The target was anhydro-N-acetylmuramic acid kinase from Pasteurellaceae: MNVDQALLRRHLKQLQLNLAHLALWQAMPPQQERLVSEQPFHVDTLEPHEWLQWIFLPRMSALLDSGAELPTKIAITPYIEEAMSGMERIELLLKPLSEIEELLNDHR

The starting nanobody, numbered sequentially along its chain, was: EVQLLESGGGLVQPGGSLRLSCAASGFTFRKSIMYWVRQAPGKGPEWVSTIFARSSLTYYADSVKGRFTISRDNSKNTLYLQMNSLRAEDTAVYYCAKVVSNGSGGRTTYRGQGTLVTVSS

In silico complex, binder last:
Amino acid sequence: MNVDQALLRRHLKQLQLNLAHLALWQAMPPQQERLVSEQPFHVDTLEPHEWLQWIFLPRMSALLDSGAELPTKIAITPYIEEAMSGMERIELLLKPLSEIEELLNDHR
Amino acid sequence: EVQLLESGGGLVQPGGSLRLSCAASGFTFRKSIMYWVRQAPGKGPEWVSTIFARSSLTYYADSVKGRFTISRDNSKNTLYLQMNSLRAEDTAVYYCAKVVSNGSGGRTTYRGQGTLVTVSS
């Protein structure tokens, strides 16, 4: 079953817009060393919103643009809930992330 | 002040098992992402496993998947690493580590002094 790529792109765009709305979108990338990590979500080098902006969104866009196979077992919302607990308006991040996960995990 | 004290290392034969412990204090352990990193003689640090504070989110390096199990006991402020089917290449000093946000757009790591695991015939 094919993933609805147009809908996925809309959810990815909404995530980007919501990061900007929450003042979490950075104009300059982190130092290159922080973009390298073997740990899940780069938890040792990046904040959660940095991982979303500089790792996750570019990776997803590249996969979509190249036609490569998309991931099918992703679980980002539990990480964001934990790592950003207590943040006001966290639902602005969780909602588009849940929609992305639903598209990717349920399409099997 | 963050304090992490690893224990449980020792000499074990290939195929054997060890359980490492990390006693934590000076921070809210139950809300912290914790991990194990190891450093073999003459090599740089190698990430081993991470456990998130919530629920059962655990992650492993490919080199240890299926053999090692990370766990935590929040009531005892203790992190564990159960190591089974040990191999010579698992010989290293094992460090317990805590991830900390520095608030200015980065993260830092605190780690203890480590516990030596030697796997040898």

Every structure and outcome here came from computational prediction of the interface, and none from measurement.

## Round 1: Positions 52 and 104

We began with two binder mutations, phenylalanine 52 to leucine in CDR2 and serine 104 to glycine in CDR3, and the modelled interface improved. Leucine kept the packing against target Tyr79 and Glu82 but gave up Phe41 and Val43, while binder Ile33 settled against target Tyr79. Position 104 had no lasting contact either way. Neither mutation could be credited alone, and both entered the reference, our best design so far.

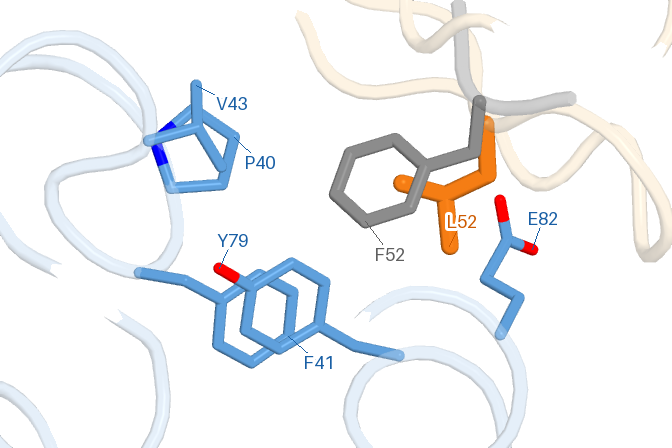
Phenylalanine 52 to leucine near target Phe41, Val43, Tyr79 and Glu82, with the old side chain gray, the new orange and the target blue. In every panel, a dashed line is a polar contact in that particular model; some don't hold up in repeat predictions, and the text doesn't count them.

## Round 2: Positions 33 and 52

Isoleucine 33 to tyrosine in CDR1, with leucine 52 to asparagine, brought a large predicted loss. Both original side chains had rested on target Tyr79, and the variant could not be placed reliably. Disturbing that hydrophobic patch was a plausible cause. The reference stayed.

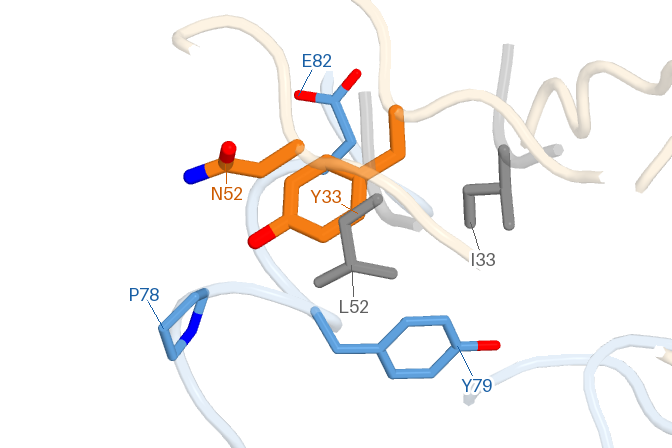
Isoleucine 33 to tyrosine and leucine 52 to asparagine, near target Pro78, Tyr79 and Glu82.

## Round 3: Positions 50 and 52

Pairing threonine 50 to histidine with leucine 52 to asparagine, both in CDR2, ranked far lower. Threonine had hydrogen-bonded to target Gln39 and touched Pro40, while leucine had covered target Tyr79 and Glu82. Again no trustworthy arrangement emerged. Polar Asn52, common to both discarded variants, was a suspect, though never tested alone.

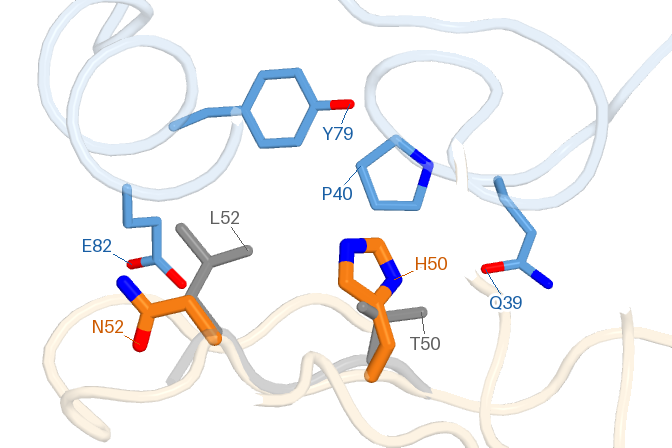
Threonine 50 to histidine and leucine 52 to asparagine, overlaid on the earlier pose near target Gln39 and Tyr79.

## Round 4: Position 50

With threonine 50 to tryptophan, the modelled interface deteriorated sharply. The ring reached target Pro40, Phe41 and Tyr79, but target Gln39 lost both its hydrogen bond to this position and its packing with binder Tyr35. Extra surface apparently could not replace a small polar partner, so threonine stayed.

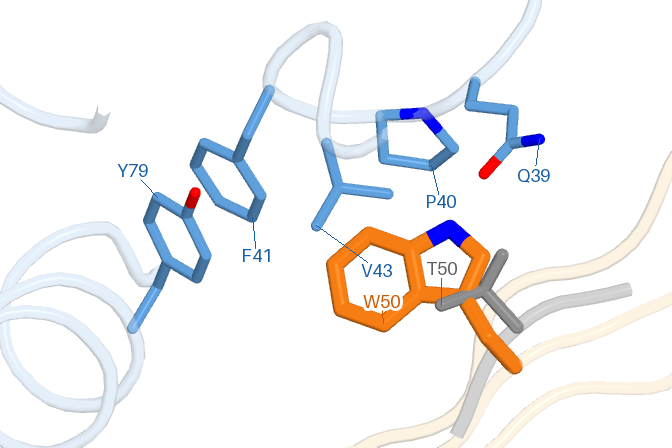
Threonine 50 to tryptophan among target Gln39, Pro40, Phe41 and Tyr79.

## Round 5: Position 107

Arginine 107 to tyrosine, in CDR3, was predicted to weaken binding greatly. Arginine had formed a salt bridge with target Glu47, lain along Leu46 and hydrogen-bonded to the Val43 backbone. The variant found no dependable placement, perhaps because a neutral ring lacks arginine's charge and flexible reach, and it was dropped.

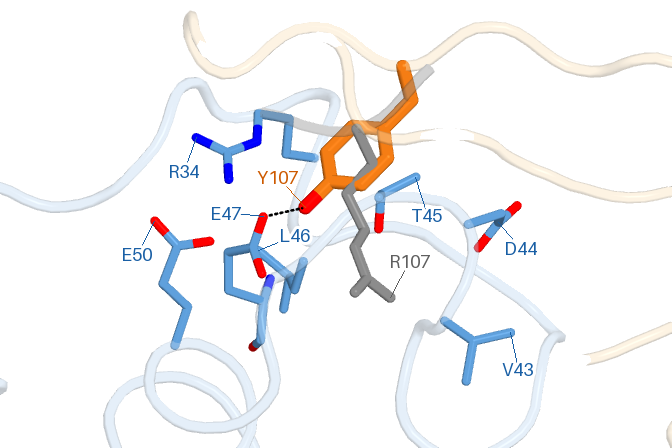
Arginine 107 to tyrosine beside target Val43 through Glu47.

## Round 6: Position 53

Alanine 53 to arginine, in CDR2, gave a predicted gain. The backbone hydrogen bond to target Glu82 survived, and the long side chain added bonds to the backbone of Glu82 and Ala83, in a target helix. These may have helped, although contacts also shifted elsewhere: binder Ile33 moved from target Tyr79 to Val43, and binder Tyr35 met target Asp44. This became the reference.

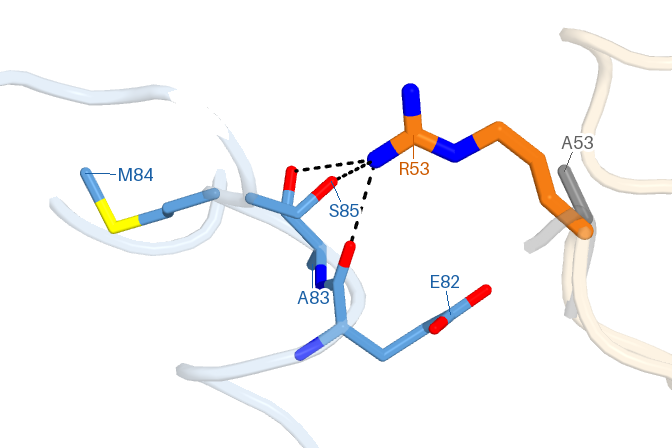
Alanine 53 to arginine near target Glu82 and Ala83, with the old binder overlaid on the new pose.

## Round 7: Positions 53 and 109

Next came arginine 53 to lysine with threonine 109 to serine in CDR3, and the pair ranked higher. Lysine kept only the backbone bond to target Glu82, while serine, like threonine, just grazed target Asp44. The contacts did not explain the gain. Both mutations were carried into the reference.

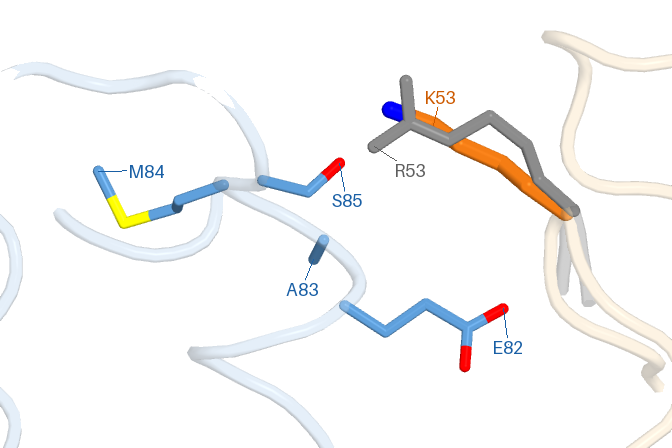
Arginine 53 to lysine beside target Glu82 and Ala83.

## Round 8: Positions 106 and 108

Glycine 106 to tyrosine and threonine 108 to asparagine, both in CDR3, produced a large predicted loss. Glycine's backbone bond to target Glu50 gave way to packing on Arg34, Asp44 and Thr45, while position 108 remained marginal. Between them, binder Arg107 lost hydrogen bonds to target Thr45 and Tyr79, suggesting a distorted loop. Neither mutation was kept.

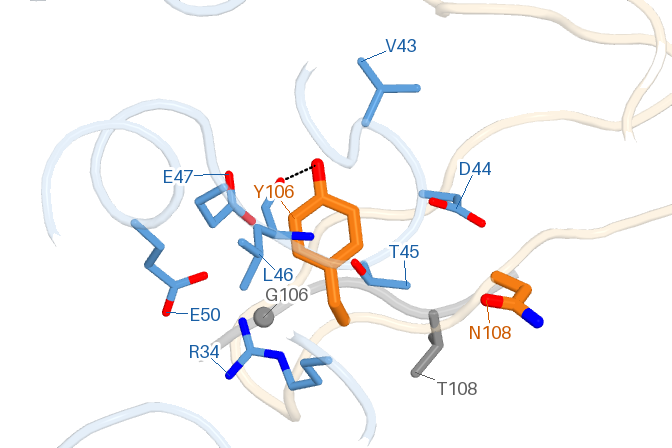
Glycine 106 to tyrosine and threonine 108 to asparagine, near target Arg34, Asp44, Thr45 and Glu50.

## Round 9: Position 52

Leucine 52 to isoleucine left the ranking essentially unchanged. Isoleucine held on to target Tyr79 and Glu82 and added Val43, but binder Lys53 lost its backbone bond to target Glu82. Either aliphatic shape seemed to fit, and the reference retained leucine.

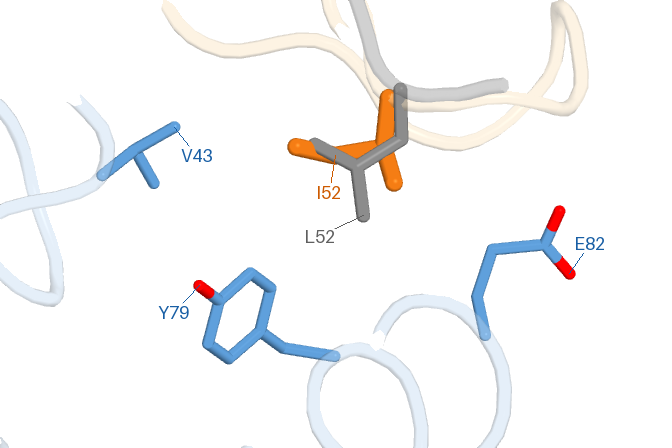
Leucine 52 to isoleucine near target Val43, Tyr79 and Glu82.

## Round 10: Position 50

Threonine 50 to glycine ranked far below the reference and was discarded. Removing the side chain removed its hydrogen bond to target Gln39. Binder Trp47, in the framework, picked up a bond to that glutamine but lost its packing on target Glu38, apparently a poor exchange.

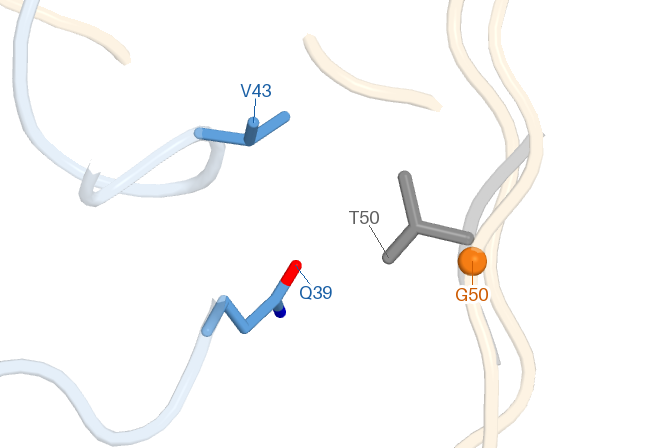
Threonine 50 to glycine near target Gln39 and Val43.

## Round 11: Positions 33 and 102

Isoleucine 33 to leucine, with asparagine 102 to threonine in CDR3, brought no clear predicted gain or loss. Packing on target Val43 faded to a light touch, and position 102 traded a glancing contact with target Glu47 for one with Arg34. Both changes seemed tolerated, but the reference stood.

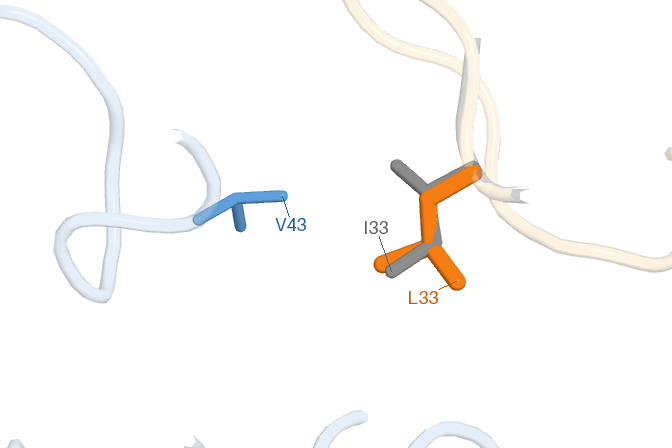
Isoleucine 33 to leucine beside target Val43.

## Round 12: Position 50

Threonine 50 to histidine, now on its own, was predicted to weaken binding. Histidine preserved the hydrogen bond to target Gln39 and added packing on Gln39, Pro40 and Val43. Keeping that bond may explain why it cost less than tryptophan or glycine, while its bulk perhaps fitted less comfortably than threonine, which stayed.

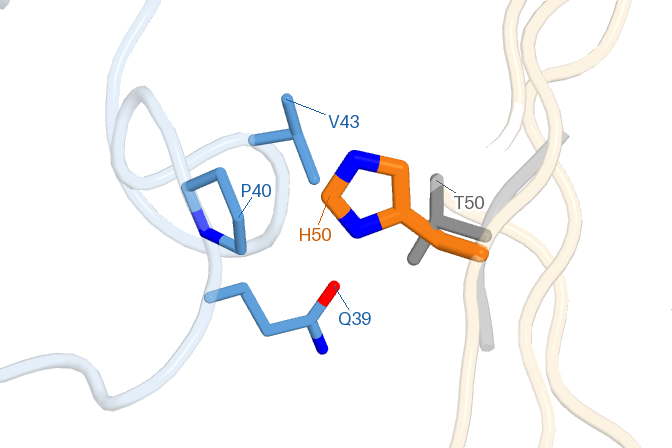
Threonine 50 to histidine among target Gln39, Pro40 and Val43.

## Round 13: Positions 33 and 103

After isoleucine 33 to methionine and glycine 103 to proline, the modelled interface held about level. Methionine covered target Val43 as isoleucine had, suggesting that several hydrophobic chains could serve. Position 103, in CDR3, made no persistent contact in either form. The reference was unchanged.

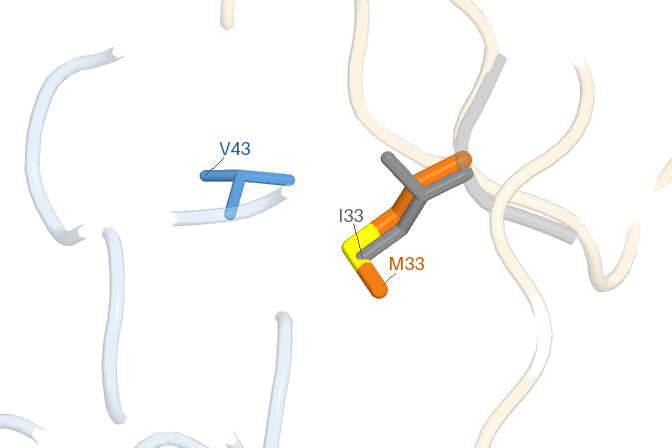
Isoleucine 33 to methionine beside target Val43.

## Round 14: Positions 33 and 106

Isoleucine 33 to asparagine plus glycine 106 to lysine ranked far lower and was set aside. Isoleucine had packed against target Val43, and glycine's backbone had bonded to target Glu50, but the variant's placement was uncertain. Lost hydrophobicity, a crowded loop or both could have been responsible.

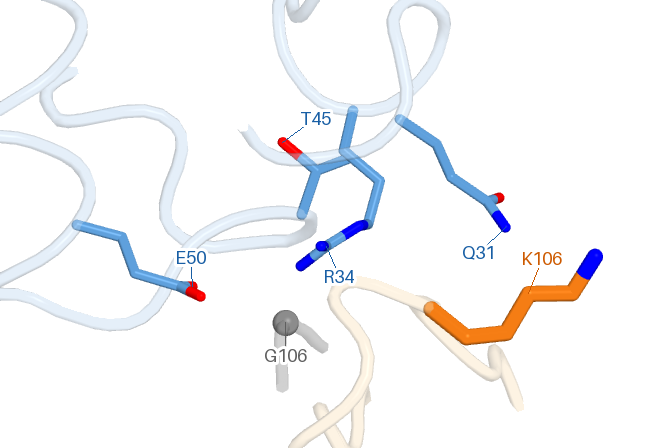
Glycine 106 to lysine, overlaid on the earlier pose near target Arg34, Thr45 and Glu50.

## Round 15: Position 107

Arginine 107 to tryptophan made the modelled interface deteriorate severely. By now, arginine had combined its salt bridge to target Glu47 with hydrogen bonds to Tyr79 and the backbone of Val43, Thr45 and Leu46. Tryptophan sustained no contact at all. Like tyrosine, it seemed unable to reproduce this polar network, so arginine remained.

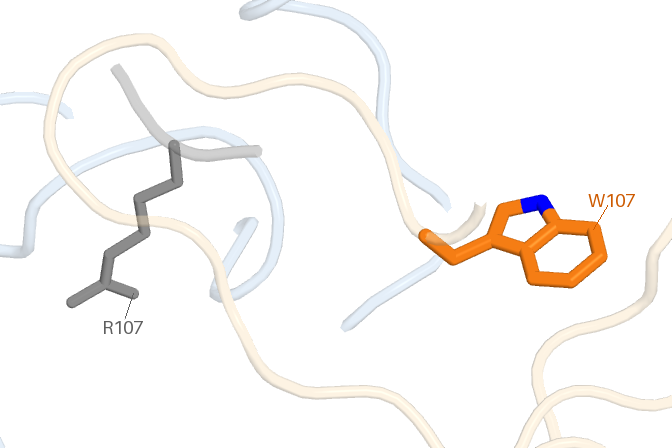
Arginine 107 to tryptophan, with the old binder overlaid on the new pose and no target residue near enough to draw.

## Round 16: Positions 53 and 102

Lysine 53 to proline with asparagine 102 to arginine ranked alongside the reference without replacing it. Proline exchanged the backbone bond to target Glu82 for packing on that residue, which may have compensated. Binder Arg102 sat near the like charge of target Arg34, without an evident net penalty for the pair.

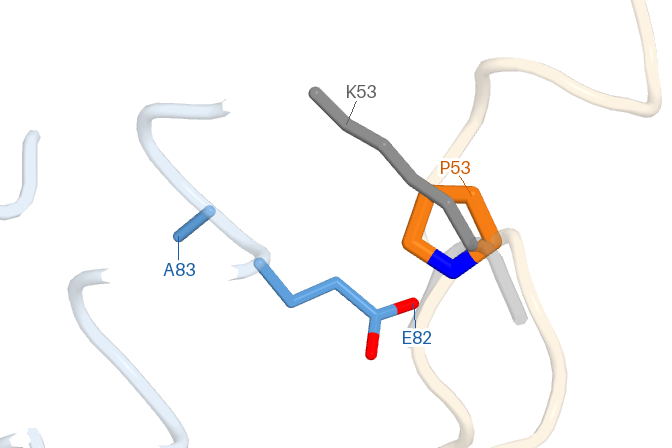
Lysine 53 to proline beside target Glu82 and Ala83.

## Round 17: Position 109

Serine 109 to arginine led to a large predicted loss and was not kept. Where serine had only brushed target Asp44, arginine packed against it and formed a salt bridge. Binder Arg107, however, lost its bond to the backbone of target Leu46, so the attractive new charge pair may have disturbed a more valuable network.

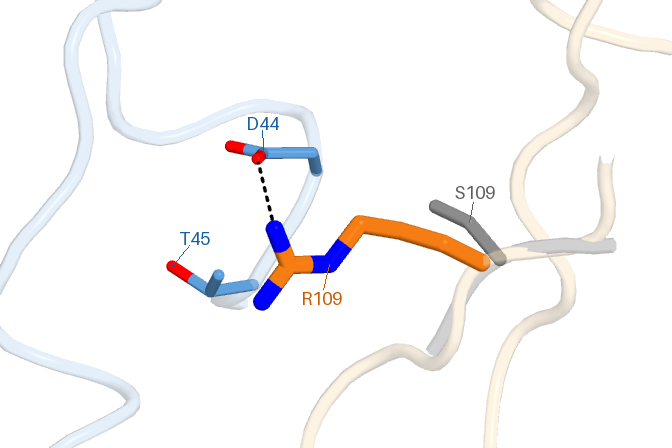
Serine 109 to arginine near target Asp44 and Thr45.

## What the predictions favored

The best design was the reference from round 7, which ranked far higher than the start. It carried phenylalanine 52 to leucine, alanine 53 to lysine, serine 104 to glycine and threonine 109 to serine.

Its sequence was: EVQLLESGGGLVQPGGSLRLSCAASGFTFRKSIMYWVRQAPGKGPEWVSTILKRSSLTYYADSVKGRFTISRDNSKNTLYLQMNSLRAEDTAVYYCAKVVSNGGGGRTSYRGQGTLVTVSS

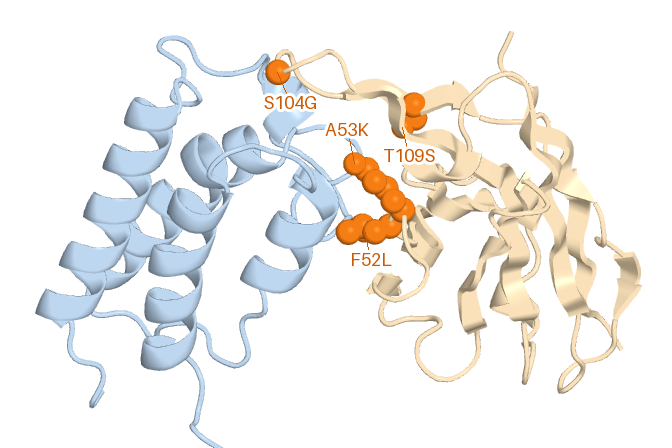
The whole final complex, with the target pale blue, the binder pale orange and side chains differing from the start as orange spheres.

So what did this target want? Above all, the predictions favored well-fitted polar partners for its loop from Glu38 to Glu47: arginine at binder position 107 for target Glu47 and the nearby backbone, and a small hydrogen-bonding threonine at binder position 50 for target Gln39. Binder Tyr35, Trp47 and Tyr59 supplied aromatic packing along that loop, though they were never varied.

Aliphatic side chains suited binder position 33, against target Val43, and binder position 52, against target Tyr79 and Glu82. In the binder, lysine at 53 with a small serine at 109 did well, although position 53 also seemed to tolerate proline. Glycines at 104 to 106 let the CDR3 backbone bond to target Gln26, Arg34 and Glu50.

The predictions disfavored aromatics at binder position 107, a ring or no side chain at 50, and arginine at 109. Asparagine at 33 or 52 and large residues at 106 also looked risky, though they appeared only in paired mutations. Added contacts tended not to pay when they came at the expense of the hydrogen bonds made by binder Thr50 and Arg107.